Scientist: Which surface does the binder cover? The target is a 1-acyl-sn-glycerol-3-phosphate acyltransferase from a Bacillota bacterium.

Target sequence: MMPLYAAVKGFCWVTVGLYNGFRIEGLENIPKEGPGIVVANHLSNWDPVILGTIVPRQIFFMAKKELFDNPIAAKAFKMVGAFKVRRGEADRDAIREAAEHLEQGRLVGVFVEGTRNRNIKEGFLPPQPGAAMLAVKTGAPIIPVALVNTGGTFKKMRDKVIVRVGAAITGFETRAGKHRLIYDEIGGQIMKSIATLYGVQ

Starting minibinder: MSIIEEIFREASDPDEFVDRVEELLEERGVSTEIKAAALVIAGLYAAEVKEDGDADEEEVEEFPRFLELLIQ

In silico complex, binder last:
Amino acid sequence: MMPLYAAVKGFCWVTVGLYNGFRIEGLENIPKEGPGIVVANHLSNWDPVILGTIVPRQIFFMAKKELFDNPIAAKAFKMVGAFKVRRGEADRDAIREAAEHLEQGRLVGVFVEGTRNRNIKEGFLPPQPGAAMLAVKTGAPIIPVALVNTGGTFKKMRDKVIVRVGAAITGFETRAGKHRLIYDEIGGQIMKSIATLYGVQ
Amino acid sequence: MSIIEEIFREASDPDEFVDRVEELLEERGVSTEIKAAALVIAGLYAAEVKEDGDADEEEVEEFPRFLELLIQ
Repeated sequence: MMPLYAAVKGFCWVTVGLYNGFRIEGLENIPKEGPGIVVANHLSNWDPVILGTIVPRQIFFMAKKELFDNPIAAKAFKMVGAFKVRRGEADRDAIREAAEHLEQGRLVGVFVEGTRNRNIKEGFLPPQPGAAMLAVKTGAPIIPVALVNTGGTFKKMRDKVIVRVGAAITGFETRAGKHRLIYDEIGGQIMKSIATLYGVQ
Repeated sequence: MSIIEEIFREASDPDEFVDRVEELLEERGVSTEIKAAALVIAGLYAAEVKEDGDADEEEVEEFPRFLELLIQ
């Protein structure tokens, strides 16, 4: 685990835990070793930090290229292991970098909606193919995570931030072939799992 | 009004906010690890509030004051 990652994790654990409080469920579903694609819904810029704080292993996140054009933000994101992704199109460099982390037995974080959902009350945004593409390319399991009320981070005291981890989604090897329809099928499974986890009382 | 809240209101963008917070943390002599963690959090808060325009008055006041208390 990178030193700055651990420092941010510890600091956020204490500060968000004291201010908001956490409710964490299903953490046993995170593999103790080996690769995993941690796939979550997206409510807030806090989401990578909340996931990184709660999940006991370091998660390597894709971050928008624009964030790396700012020298201070770029330094901070690189120090926590974030890597660049271009918006809107398949980014060969971002997918390759994520696959390399997975091949090294690491966790990679992907926000399945591709952008923050500002109207979660009206439902989730459509899944983007990145997580499915990584799963097919690497064979790594997908670990679905629902983030609830992460937009409330540091906004109102005792307004709990909720993280629910679901059972891994696997089985992509022979049937996850070369077609985009397979990515849509995997994306549907991810969204169904996240929606179930999000709606738990 | 806390010093961090004043900095947040005066800063034109998240970068300026983070720069000002770093300067304050150096003046207070906080450890390298605490400074790094506080700056990452300050940058994320500023990005959430200033870039996306979803701040209201309570959001502008509460976190800067909370952060100020933690680093005193």

Colleague: A largely hydrophobic patch, with V8, F11, T15, Y19, W46 and V49 on target helices, bordered by loops carrying N45, R116, R118, F154 and K155. The binder's third and fourth helices do most of the covering. All structures and outcomes here are computed, and none is confirmed by experiment. Each mutant is compared with the parent, the best design up to that point.

Scientist: What does A37->V do? That alanine, in the binder's third helix, rests against target V8 and F11.

Colleague: It is predicted to be damaging, and the mutant has no reliable docked position. The helices probably sit too close here for a branched side chain.

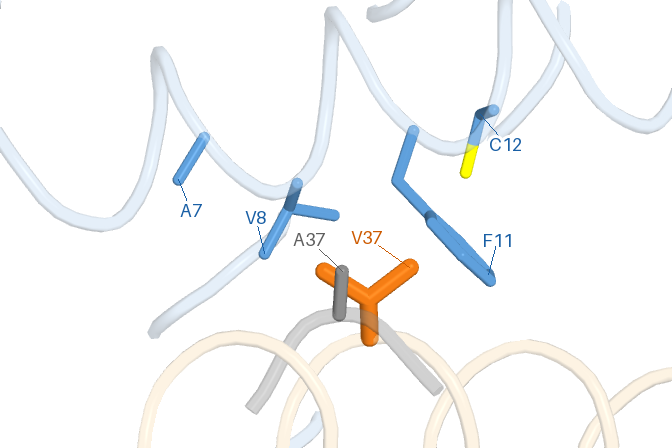
A37->V beside target V8 and F11, with the old side chain gray, the new one orange and target residues blue. Here and below, any dashes link polar atoms that lie close in one sampled model; the discussion ignores those that don't recur across predictions.

Scientist: And F66->Q, in the fourth helix? The phenylalanine lies against target T15, Y19 and F154.

Colleague: That comes out behind in the prediction, again with no trustworthy pose. A polar amide is likely a poor substitute for a ring nestled among aromatic neighbors.

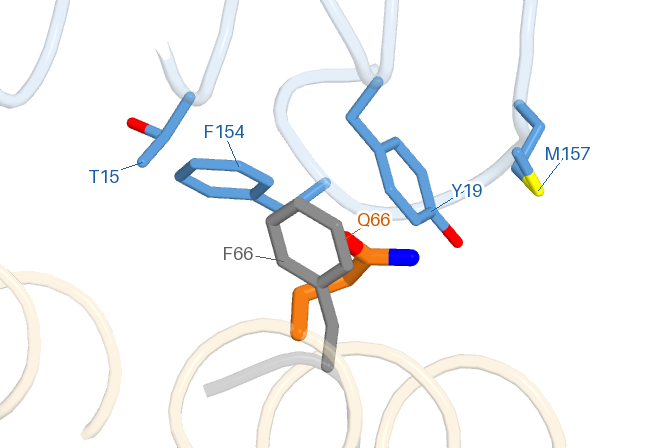
F66->Q, overlaid on the parent's pose, with target T15, Y19 and F154.

Scientist: In the second helix, V18 only grazes target I72. What about V18->Q?

Colleague: It is predicted to be tolerated, with no real gain, so the parent stays. Glutamine makes no lasting contact with the target, suggesting that the valine's touch matters little.

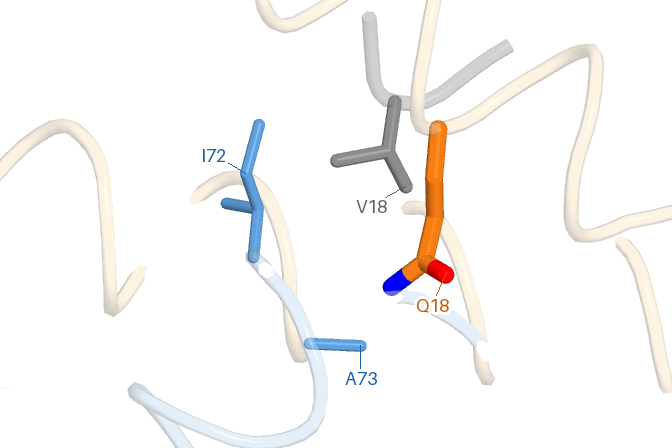
V18->Q near target I72 and A73.

Scientist: Take L44->Y with E62->I. The leucine meets target W46, V49 and F77, and the glutamate hydrogen-bonds to target Y19.

Colleague: The pair is predicted to be damaging, and the binder cannot be placed with confidence. Tyrosine may crowd the leucine's niche, and isoleucine cannot make that hydrogen bond, but the effects are inseparable.

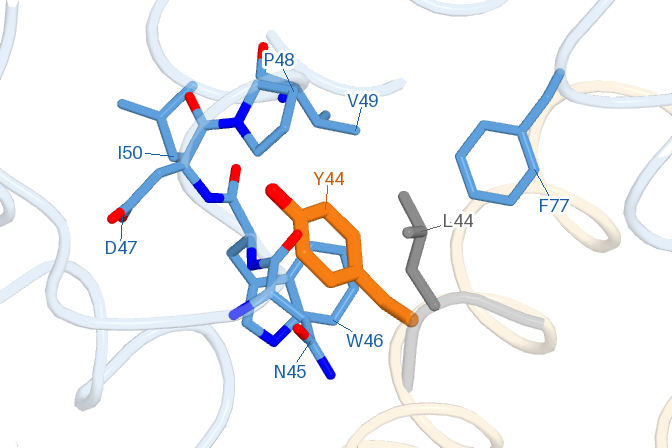
L44->Y, overlaid on the parent's pose, with target W46, V49 and F77.

Scientist: What if V18, at the fringe of target I72, undergoes V18->L?

Colleague: This mutant comes out behind in the prediction, its docking uncertain. Since glutamine is tolerated there, extra length alone can't be the reason, and the contacts offer no other.

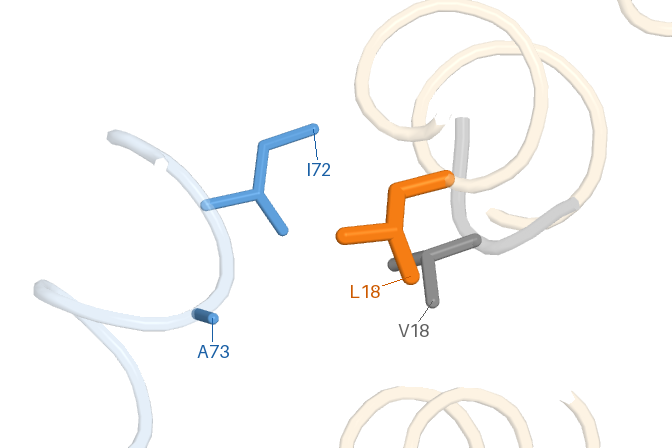
V18->L, overlaid on the parent's pose, near target I72 and A73.

Scientist: How does A37->G fare, removing the methyl group that faces target V8 and F11?

Colleague: It comes out ahead in the prediction and becomes the parent. Glycine only brushes those residues, but binder A38 now reaches target F11, and binder I41 trades target W46 for T15. Together with the valine result, this suggests that less bulk lets the helix settle better, despite glycine's usual cost to helix stability.

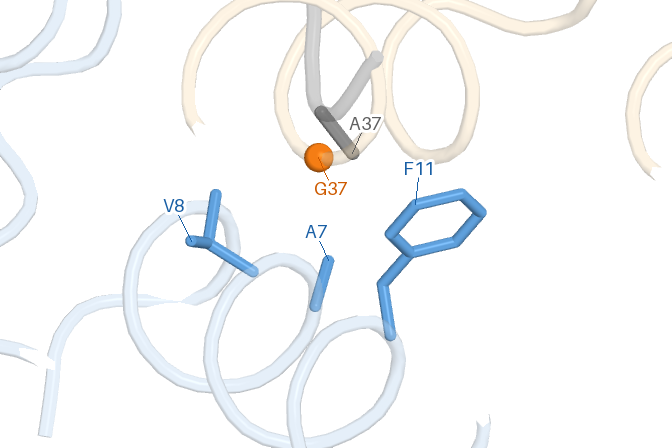
A37->G facing target A7, V8 and F11.

Scientist: Consider L44->E with E48->Q. In this parent, L44 touches target N45, W46, V49 and A73, while E48 hydrogen-bonds to N45 and leans on W46.

Colleague: Together they are predicted to be damaging. E44 retains only W46 and V49, and Q48 only a bond to the N45 backbone. Putting a charge into a greasy niche is a plausible cause, though either mutation could contribute.

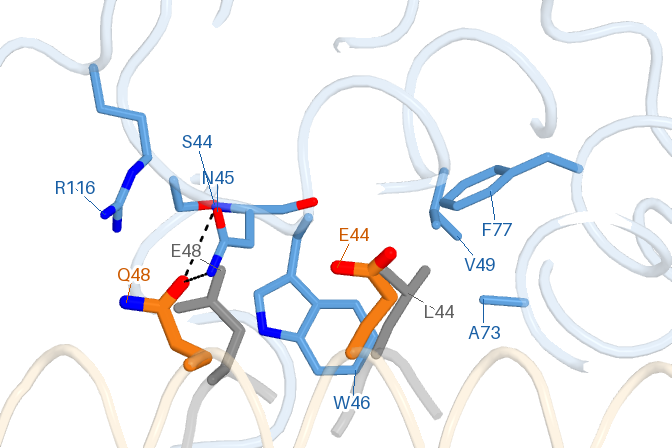
L44->E and E48->Q with target N45, W46, V49 and A73.

Scientist: And E48->F alone, replacing the glutamate that bonds to target N45 and rests on W46?

Colleague: The prediction shows no clear change, and the parent is kept. The ring lies against target N45, W46 and F77, while binder E51 loses its polar links to N45 and R116. New hydrophobic contact may roughly offset the lost polar bonds.

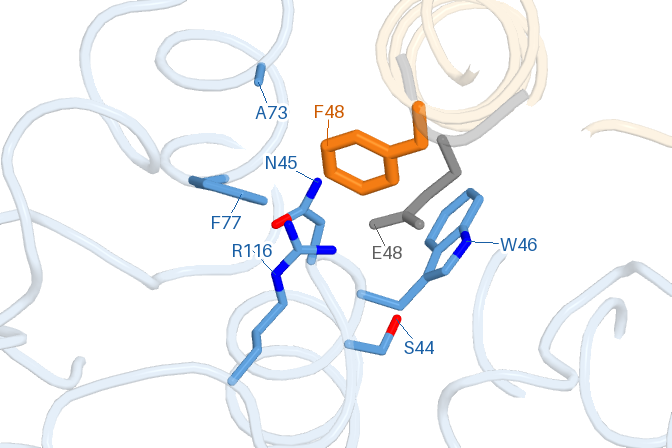
E48->F with target N45, W46 and F77.

Scientist: Binder D52 currently forms a salt bridge with target K155. What happens with D52->N?

Colleague: The swap is predicted to be tolerated, but isn't carried forward. Asparagine just skims target R118 and K155. That salt bridge seems dispensable, as charge pairs near solvent often are.

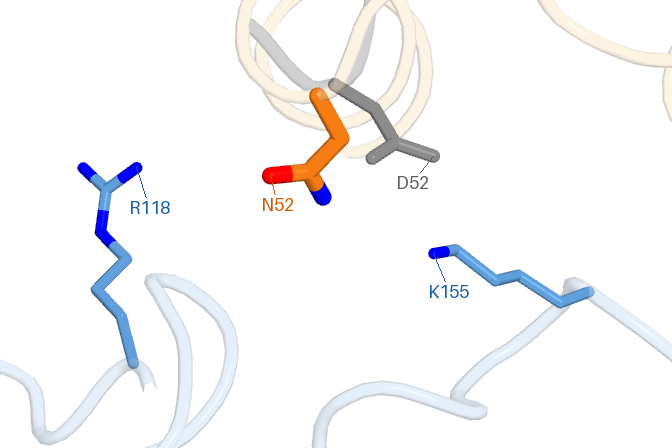
D52->N near target R118 and K155.

Scientist: What of V40->P with F63->L? The valine contacts target V8 and F77, and the phenylalanine contacts target F154.

Colleague: They come out behind in the prediction. P40 keeps V8 but loses F77, L63 still meets F154, and binder I41 shifts off T15 and F154. Proline may distort the third helix, though the loss of the ring could also matter.

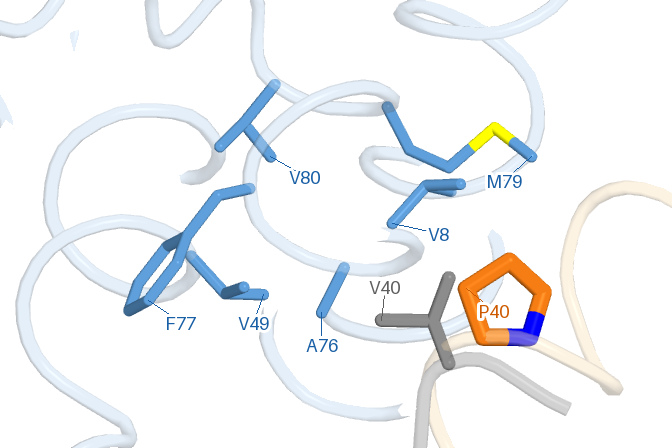
V40->P with target V8 and F77.

Scientist: Then E62->N, where the glutamate hydrogen-bonds to target Y19?

Colleague: This is predicted to be advantageous, so it joins the parent. Asparagine loses the bond and hardly reaches Y19, so contacts don't explain the gain. Perhaps a shorter, neutral group suits the edge of this hydrophobic patch.

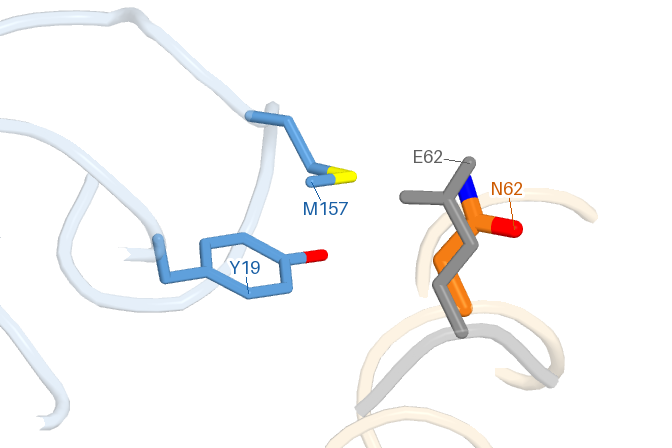
E62->N near target Y19 and M157.

Scientist: How about Y45->F with E59->Q? Binder Y45 sits against target W46, and E59 against target K155.

Colleague: The double mutant comes out ahead in the prediction, and both mutations are kept. F45 makes only faint contact with W46 and F154. Q59 stays beside K155 and adds a hydrogen bond to the F154 backbone. An amide can donate such a bond where a carboxylate cannot, which may help, but neither mutation is tested alone.

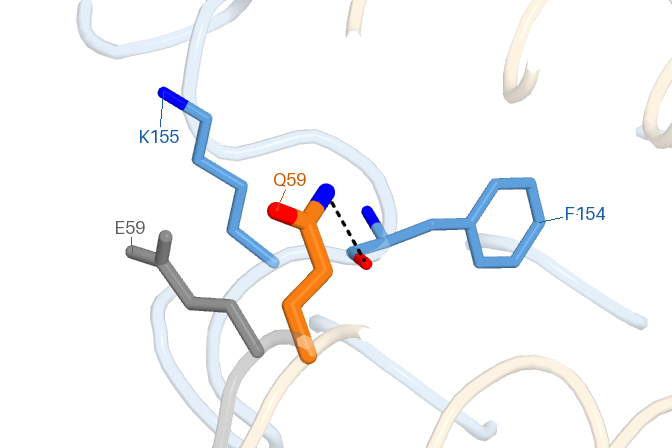
E59->Q beside target F154 and K155.

Scientist: Binder N62 has only a glancing contact with target Y19. What does the reversal, N62->E, do in this parent?

Colleague: It is predicted to be damaging, so asparagine stays. Glutamate now merely grazes Y19, without its earlier hydrogen bond. The preference holds in both backgrounds, and may reflect length or charge.

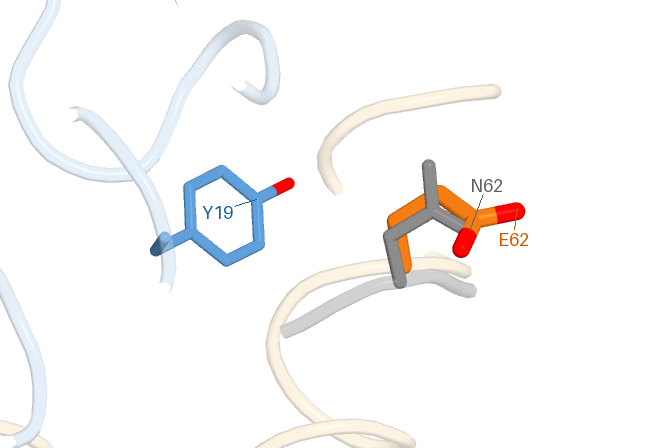
N62->E beside target Y19.

Scientist: Now L39->I with F63->H. The leucine touches target M79, and the phenylalanine target F154.

Colleague: This mutant comes out far behind in the prediction, with no dependable binding pose. Histidine is a more polar partner for F154, and beta-branched isoleucine may fit the helix less well. Both mutants altering F63 do worse, but each carries another mutation.

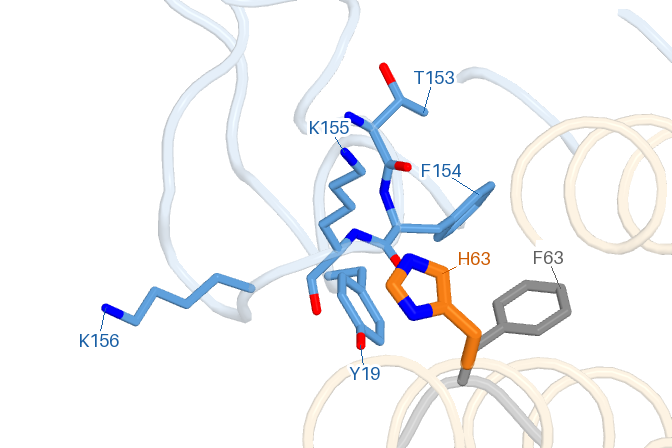
F63->H, overlaid on the parent's pose, with target Y19 and F154.

Scientist: A55 lies in a binder loop and makes no consistent contact with the target. What about A55->Y?

Colleague: It is predicted to be advantageous and enters the parent. Tyrosine itself only brushes target K155. However, binder E48 leaves N45 to hydrogen-bond with W46 and pair with K155, and binder Q59 settles against F154. The benefit may therefore be indirect.

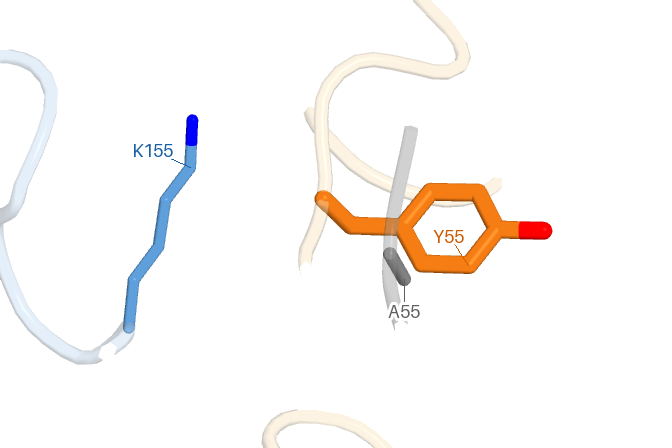
A55->Y near target K155.

Scientist: In this parent, D52 has a salt bridge to target R116. And D52->Y?

Colleague: That one comes out behind in the prediction. Tyrosine lies against target R118, while binder E48 returns to N45 and gives up its bonds to W46 and K155. Neutral asparagine is tolerated in an earlier parent, so bulk seems a likelier cause than lost charge.

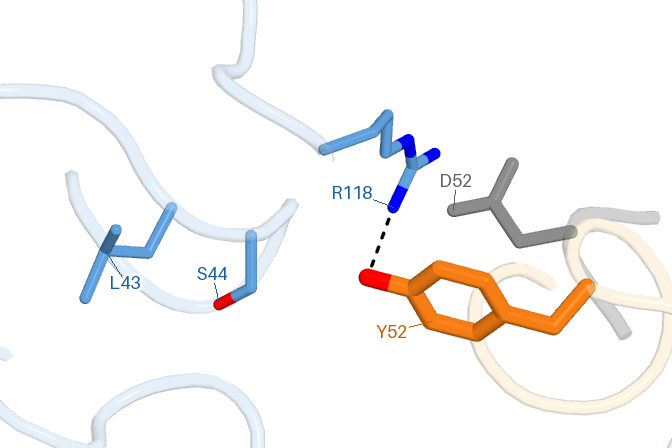
D52->Y, with the parent overlaid on the mutant's pose, near target S44 and R118.

Scientist: What follows from V18->I with E33->R? V18 now rests on target I72, and E33 on target A7.

Colleague: The combination is predicted to be severely damaging. Both new side chains keep those partners, though binder E48 again loses its bonds to W46 and K155. The local contacts don't account for so large a drop, and neither mutation can be singled out.

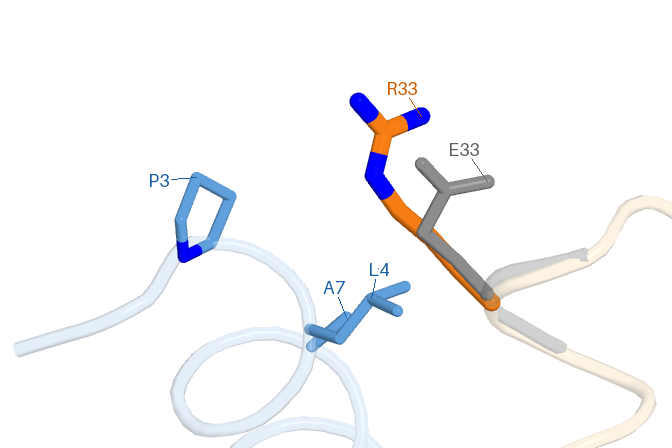
E33->R near target P3, L4 and A7.

Scientist: And I41->V with L70->Q? The isoleucine contacts target F11, W46 and F154, and the leucine target T15.

Colleague: This pair comes out ahead in the prediction and is kept. Both positions retain their partners, binder L67 gains contact with F11, and binder A36 loses target L4. A smaller valine may ease the fit, and glutamine may suit a partly exposed spot beside threonine, but their shares are unknown.

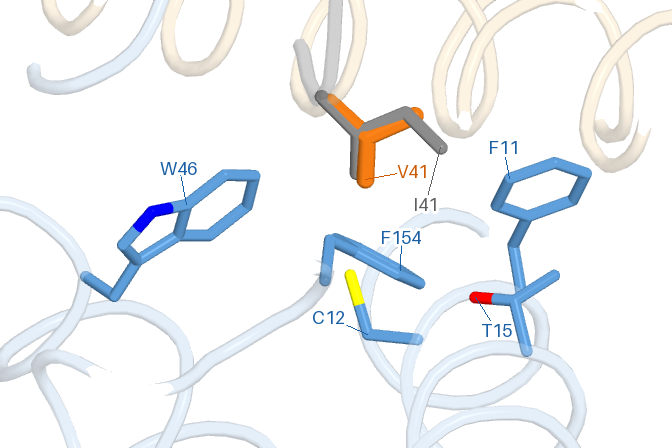
I41->V with target F11, W46 and F154.

Scientist: Which design is best overall?

Colleague: That last mutant, which comes out far ahead of the start in the prediction and has a confidently modelled interface. It carries A37->G, I41->V, Y45->F, A55->Y, E59->Q, E62->N and L70->Q.

Final sequence: MSIIEEIFREASDPDEFVDRVEELLEERGVSTEIKAGALVVAGLFAAEVKEDGDYDEEQVENFPRFLELQIQ

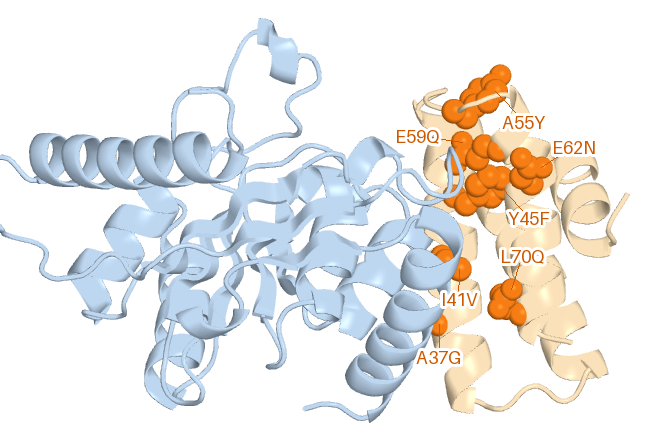
The final complex, with the target pale blue, the binder pale orange and the side chains that differ from the start as orange spheres.

Scientist: So what does this target want from a binder?

Colleague: The predictions favor a close-fitting hydrophobic center. That means glycine at binder position 37 opposite target V8 and F11, and modest aliphatic side chains at 40, 41 and 44 across target V8, F11, W46 and V49. Binder F66 belongs against target T15, Y19 and F154, with F63 also meeting F154.

Around the rim, they favor neutral asparagine at binder 62, tyrosine at 55 and, on evidence from paired mutations, glutamine at 59 and 70. Binder E48 and D52 reach target K155 and R116 in the final model, though each can be replaced in an earlier parent.

They disfavor added bulk at binder 37 or 52, leucine at 18, glutamate at 62 and glutamine at 66. Less certainly, because these come in pairs, they argue against charge or a large ring at 44, proline at 40, replacing F63, and combining I18 with R33.